# Design review: a nanobody against a DsbA family protein

The target, a DsbA family protein from Bacteroidota, possibly one domain of it: MATLTPAVSSQDHTLGPKDAAIEIVEYGDFQCPFCREAYYIIKQWLDEYENRFRFVFRHFPLTEAHEYALDAALSAEAAGRQNRFWDMHDAIYDDQPALNDGLLVRLAKTLDLDLHKFSEDVEDKSLLIRVNDDFESGVRSGVNGTPTFFVNGKRYNGDYKDIPSMFPR

The starting design, a 114-residue nanobody: QVQLQESGGGLVQAGGSLRLSCAASGSNISRAIAGWYRQAPGKQREFVAISYGDRTADAGSVKGRFTISRDNAKNTVYLQMNSLEPEDTAVYYCNVRKGARAYWGQGTQVTVSA

Predicted complex (target, then binder):
Amino acid sequence: MATLTPAVSSQDHTLGPKDAAIEIVEYGDFQCPFCREAYYIIKQWLDEYENRFRFVFRHFPLTEAHEYALDAALSAEAAGRQNRFWDMHDAIYDDQPALNDGLLVRLAKTLDLDLHKFSEDVEDKSLLIRVNDDFESGVRSGVNGTPTFFVNGKRYNGDYKDIPSMFPR
Amino acid sequence: QVQLQESGGGLVQAGGSLRLSCAASGSNISRAIAGWYRQAPGKQREFVAISYGDRTADAGSVKGRFTISRDNAKNTVYLQMNSLEPEDTAVYYCNVRKGARAYWGQGTQVTVSA
Repeated sequence: MATLTPAVSSQDHTLGPKDAAIEIVEYGDFQCPFCREAYYIIKQWLDEYENRFRFVFRHFPLTEAHEYALDAALSAEAAGRQNRFWDMHDAIYDDQPALNDGLLVRLAKTLDLDLHKFSEDVEDKSLLIRVNDDFESGVRSGVNGTPTFFVNGKRYNGDYKDIPSMFPR
Repeated sequence: QVQLQESGGGLVQAGGSLRLSCAASGSNISRAIAGWYRQAPGKQREFVAISYGDRTADAGSVKGRFTISRDNAKNTVYLQMNSLEPEDTAVYYCNVRKGARAYWGQGTQVTVSA
């Protein structure tokens, strides 16, 4: 059964109200072109449908296909320790075609992160474990590619652009 | 398709050491994420260690006593287990992640006697 495992918790990176009627979870890869396309569409939803859904991002780096996907995930988590997860998430997708290790450091500078802390946190074993936990949860939940979406804990198999038809009102 | 075969488990006295091996066949795993997990009776399977390239990480519960490594020429992943405690008794599973898929071995029993 393709049920989201584990359910969303306080450990997840979220946007929107935690009591929203609709909870959208994305398993995504920062070097996936289809995830970049989804990112722009979801940004439009966050602007247009503010407060109508909760958005959650979980890591699913496809390391064999995407040379920098893991480093990008770790960089987003390191930025998250400075309360800039979503800013780094967005910045990586905005510049995805130029993604490499140099870009990730430049984005950290642009976001005015503490670069010493950022460099240490990217190497922190606990963040590697966190990214691995997301990937393992994706596999357990039936994810077989990116992006994959879950709506209220169930895998969404249709065109994700149609998810807003489920929003209340 | 990847097949994984663990070996090296067994019975050992507390304070002793074991080295687990996970031999992969069917595909090269040198660029894959590899890991070790364990499951004690009546408990959920828990993370032990992972390796990707030159990066490794291990669970806090193993207190730095276990080291994951690999020999890419032999297509094999290892877990060096030192200072074993009775609480380490479990079936140990090798895991390899290739693409969007995860592959598991059948497991090898490690029993640590007081």

The site combined target helix residues, including L70, D71 and a stretch from V122 to V139, with loop residues around F60, E64 and N144. All structures and binding effects here were computed rather than measured, and they may be mistaken.

Numbering is sequential along each chain, with no antibody scheme applied. Each step made two substitutions in the template, the best binder up to that point.

## Across the helices and the E64 loop

Step 1 was R55Y/A100V. In CDR2, R55 had formed a salt bridge with target D71 and a hydrogen bond to the V122 backbone, while A100 in CDR3 lay against target F60 and N144. Predicted affinity turned out far lower, and the starting design remained the template. The variant could not be placed reliably on the target. Tyrosine gave up the charge that complemented D71, a plausible cause, although valine may have contributed.

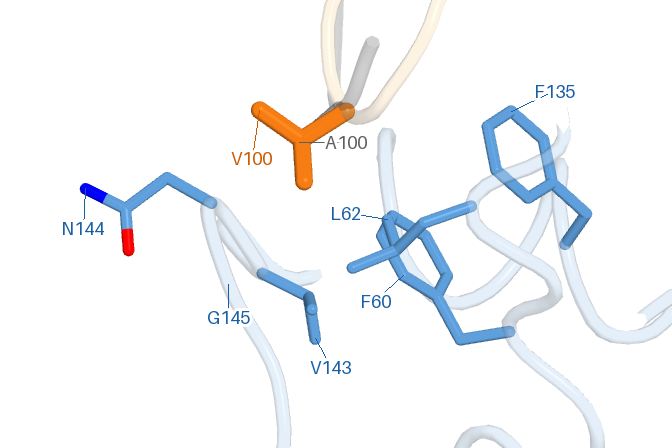
A100V near target F60, F135 and N144, with the old side chain gray, the new one orange and target residues blue. Dashes in these pictures mark polar contacts in a single prediction; only those that persist from model to model count as bonds in the text.

Step 2 made R31K/R97E. R31 in CDR1 had only grazed target T63 and E64, whereas R97 in CDR3 hydrogen-bonded to target N132 and rested on F135. With this pair included, the binder was expected to underperform the template badly, and it was dropped. No dependable complex emerged. The charge reversal at 97 was the likelier problem, since it put a carboxylate near target E136.

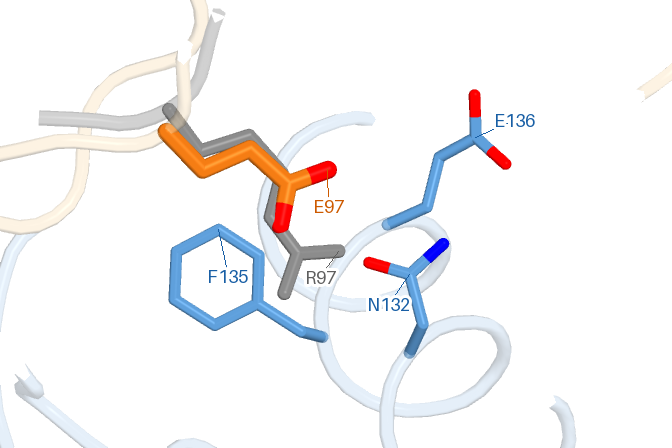
R97E beside target N132, F135 and E136.

Step 3 introduced T56D/A57E in CDR2. T56 had brushed target K125 and L128, and A57 had sat against K125 and I129. For this variant, modelled affinity declined steeply, so the template stood. Its binding position was uncertain. Acids might seem suited to K125, but the target also had E123 and D124 nearby, and the hydrophobic L128 and I129 would offer little to a charged group.

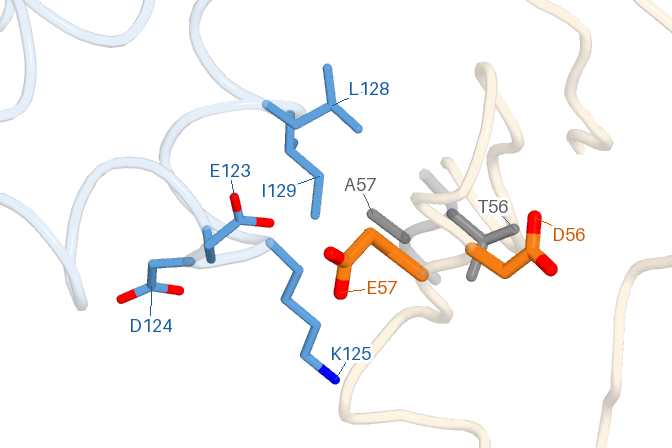
A57E and T56D with target E123, D124, K125, L128 and I129.

Step 4 examined R31G/Y52H, changing the lightly engaged R31 and the CDR2 tyrosine that leaned on target T63 and L70. Computed binding was greatly diminished, and the pair was discarded. There was no trustworthy arrangement to inspect. Glycine may have loosened CDR1, but the earlier contacts did not explain so large a loss.

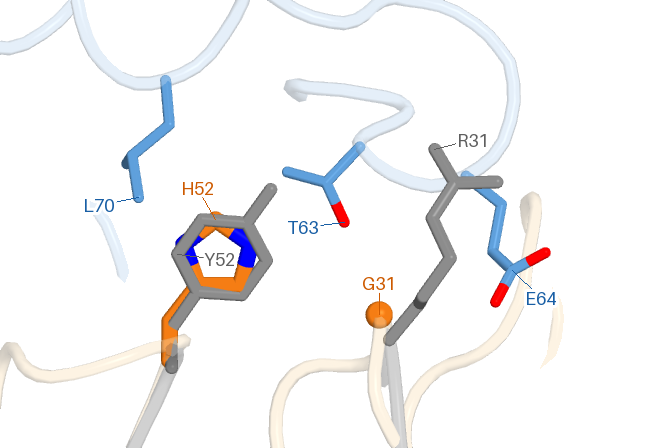
Y52H and R31G near target T63, E64 and L70.

Step 5 combined A57L/R97E, replacing the alanine against target K125 and I129 and the arginine at target N132 and F135. Predicted binding under this pair was severely impaired, and neither substitution was kept. The complex was again ill defined. A second loss involving E97 strengthened the suspicion of repulsion from target E136, though leucine could also have crowded the helix.

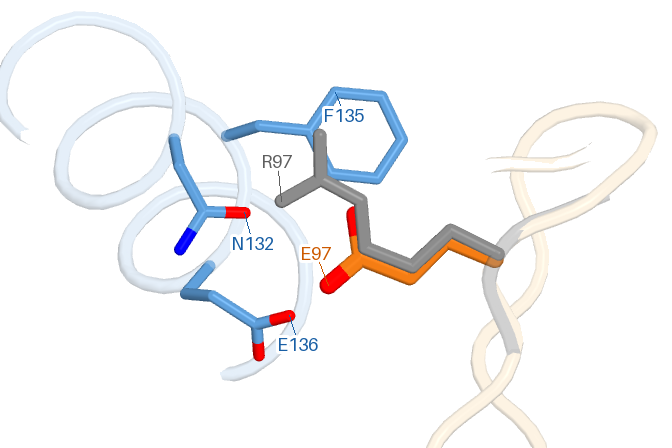
R97E laid onto the earlier design's pose, with target N132, F135 and E136.

Step 6 was A57F/K98R. A57 had faced target K125 and I129, and K98 in CDR3 had lain along target E64 in a salt bridge. Modelled affinity came out much lower, leaving the template unchanged. No credible binding mode was found. Because arginine retained the charge at 98, suspicion fell on the bulky ring at 57. Glutamate, leucine and phenylalanine there had all accompanied large losses, suggesting little room, but none was tested alone.

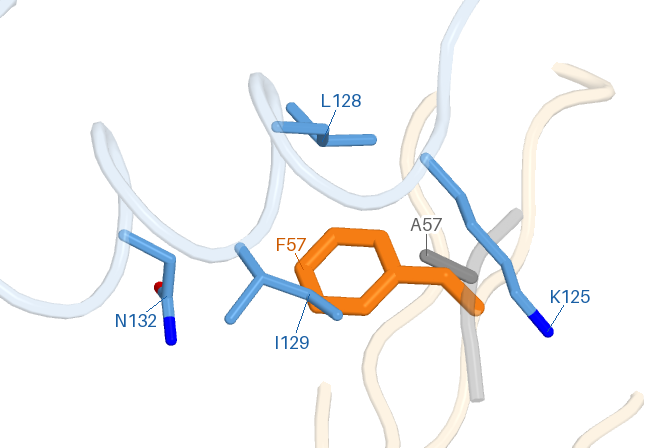
A57F facing target K125, L128, I129 and N132.

Step 7 made R31N/G99I. R31 had skimmed target T63 and E64, and the backbone of G99 had hydrogen-bonded to E64. A binder carrying both was predicted to fall far short of the template and was set aside. Its placement remained unresolved. Isoleucine, branched close to the backbone, may have distorted the CDR3 turn, or the loss of R31 may have mattered.

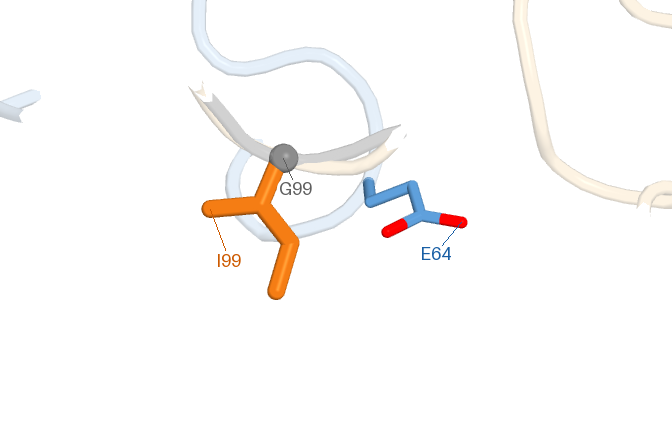
G99I next to target E64.

Step 8 introduced A32V/I50Q. A32 in CDR1 had no consistent target contact, while I50 in CDR2 pressed against target L128 and N132. Computed affinity dropped sharply, and the template was retained. The modelling did not settle on a convincing complex. A polar amide was probably a poor partner for L128, although valine could have disturbed the nanobody's own packing.

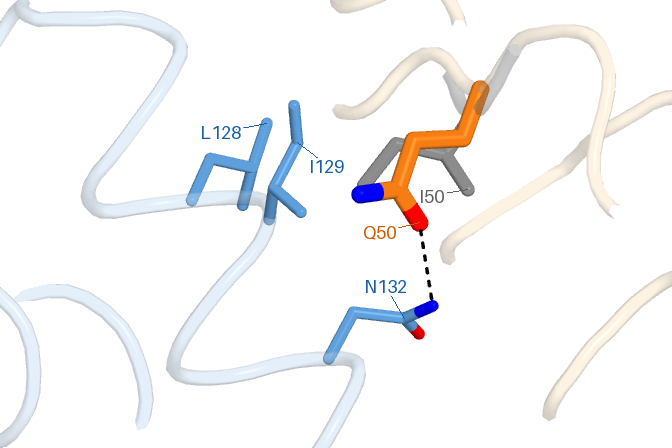
I50Q opposite target L128, I129 and N132.

Step 9 examined R31H/R55S, altering the arginine at the edge of target E64 and the one linked to target D71 and V122. Binding was predicted to be much weakened, so this pair also went no further. No reliable geometry was obtained. Serine lacked the reach and charge to pair with D71, a likely cost. However, every replacement of R31 had also accompanied a large loss, so its sparse contacts may have understated its role.

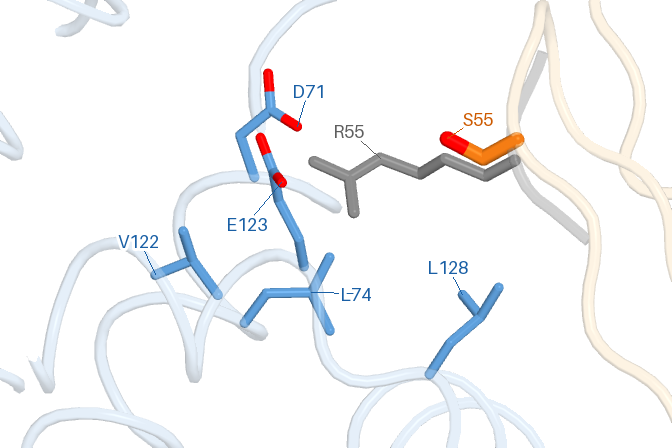
R55S with target D71, L74, V122 and E123.

## CDR3 from E64 to E136

Step 10 was K98H/G99E. Both old residues had engaged target E64, K98 through a salt bridge and packing, and G99 through its backbone. Predicted binding under this pair was improved, and it became the template.

H98 hydrogen-bonded to E64, and E99 kept the backbone bond, so neither lysine nor glycine was essential. Binder R31 now lay against E64 and bonded to its backbone, and binder I33 reached target F135. Three binder-to-target contacts disappeared: Y37 to N132, I50 to L128 and A102 to V139. The gain may have come from better seating around E64, but could not be assigned to either substitution.

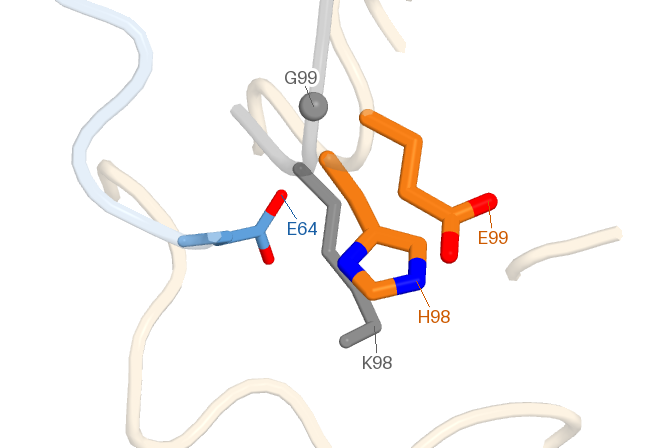
G99E and K98H around target E64.

Step 11 made R97K/A102S. R97 had engaged target N132 and F135, and A102 by then scarcely reached target V139. Modelled affinity turned out far higher, and both substitutions were carried forward.

K97 preserved the arginine's contacts and added packing and a salt bridge with target E136, while S102 settled against V139. In CDR1, the R31 backbone bonded to target T63, A32 met E64, and I33 moved from F135 to T63. Binder Y52 lost contacts with target L128 and V131. Lysine probably presented its charge to E136 better than arginine had, which fitted the losses with glutamate at 97, though serine may have shared the credit.

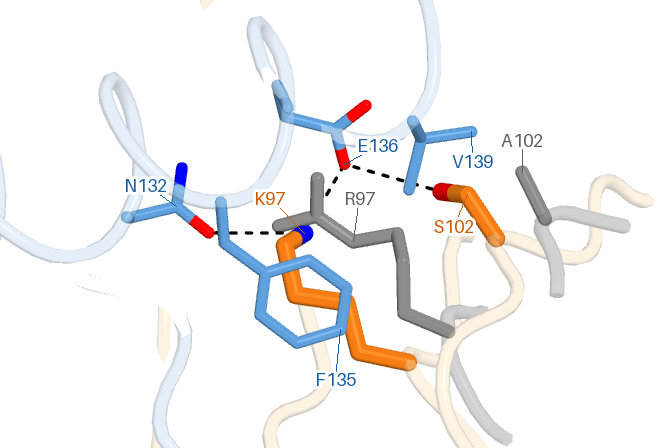
R97K and A102S along target N132, F135, E136 and V139.

## Around T63, F60 and D71

Step 12 introduced I33L/A100G. I33 had rested on target T63, and A100 on target F60 and N144. With these included, the binder was expected to track the template closely, and it was not adopted. L33 still met T63, whereas G100 made only glancing contacts with F60, N144 and their neighbours. The alanine methyl apparently added little, unless leucine offset its loss.

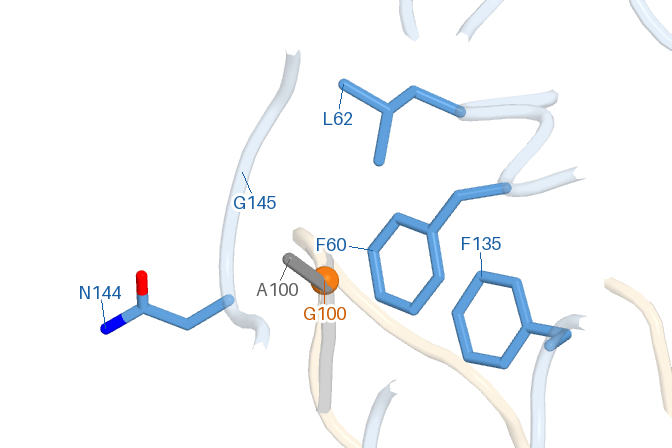
A100G near target F60, L62, F135 and N144.

Step 13 was Y52H/D58E. Y52 had covered target T63 and L70, and D58 in CDR2 was salt-bridged to target K125. Computed affinity held about steady, and the template stayed. Both replacements kept those contacts, and binder T56 gained a hydrogen bond to K125. Retaining a ring and an acid seemed sufficient. Histidine's acceptance here pointed toward R31G as the trouble in step 4, although the template had since changed.

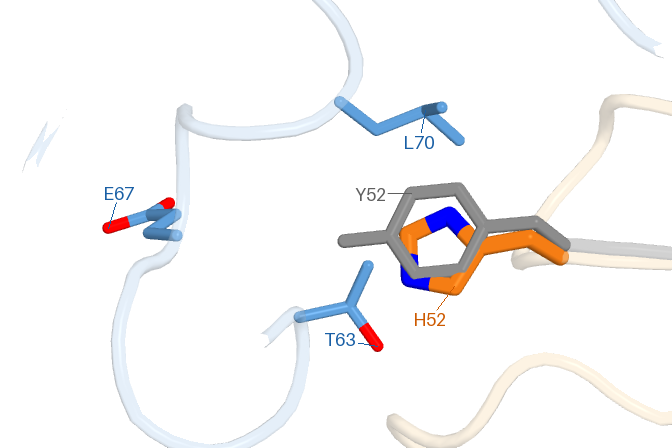
Y52H beside target T63, E67 and L70.

Step 14 examined R55K/A100T. In this template, R55 bridged target D71 and E123, lay on L74 and bonded to the V122 backbone, while A100 touched target F60 and N144. Predicted binding was essentially unaffected, and the pair was not taken up. K55 held only L74 and the E123 salt bridge, and T100 kept the alanine's contacts. A positive charge at 55 thus seemed more important than its exact bonds. Threonine's fit also made R55Y the stronger suspect in step 1, since valine is similar in size.

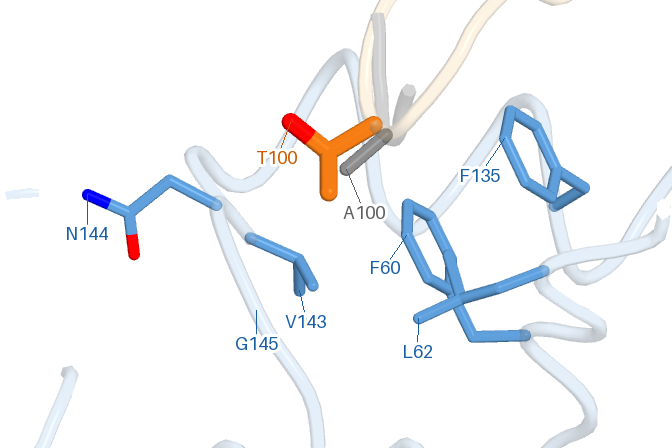
A100T near target F60, F135, V143 and N144.

Step 15 combined I33M/Y52H. Both old residues had contacted target T63, and Y52 also touched L70. Modelled binding under this pair was improved, and it became the template. H52 kept both contacts, M33 spanned T63 and N132, and binder K97 gained packing against N132. Methionine's longer, flexible side chain may have filled space between the target's loop and helix that isoleucine and leucine did not. Step 13 made it the likelier contributor, but it was never tested alone.

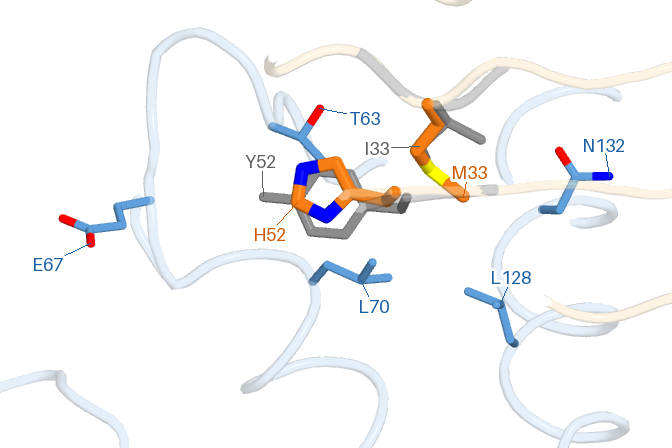
Y52H and I33M with target T63, L70, L128 and N132.

## What this target wants

The best design carried I33M/Y52H/R97K/K98H/G99E/A102S and was predicted to bind far better than the start, with a confidently modelled interface.

Its sequence: QVQLQESGGGLVQAGGSLRLSCAASGSNISRAMAGWYRQAPGKQREFVAISHGDRTADAGSVKGRFTISRDNAKNTVYLQMNSLEPEDTAVYYCNVKHEARSYWGQGTQVTVSA

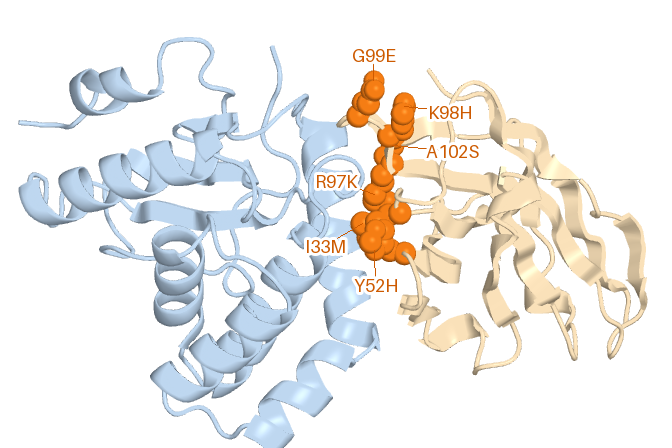
The whole final complex, with the target pale blue, the binder pale orange and side chains that differ from the start as orange spheres.

The predictions favored long, positively charged binder side chains at two acidic patches: arginine or lysine at 55 near target D71 and E123, and lysine at 97 against E136. Nearby, binder S102 hydrogen-bonded to E136 and framework Y37 to N132. Target E64 was held by R31, A32, H98 and the E99 backbone, without needing a salt bridge.

Among the packing contacts, the predictions favored methionine at binder position 33 between target T63 and N132, and a ring at 52 over T63 and L70. Binder F47, I50 and A57 covered target L128 and I129, with an acid at 58 paired to K125. Position 100, by target F60, accepted glycine, alanine or threonine.

The computed results argued against an acid at binder position 97, an uncharged residue at 55, enlarging A57, glutamine at 50, isoleucine at 99 and replacing R31. Each warning came from paired substitutions on the starting design, so the individual blame remained an inference.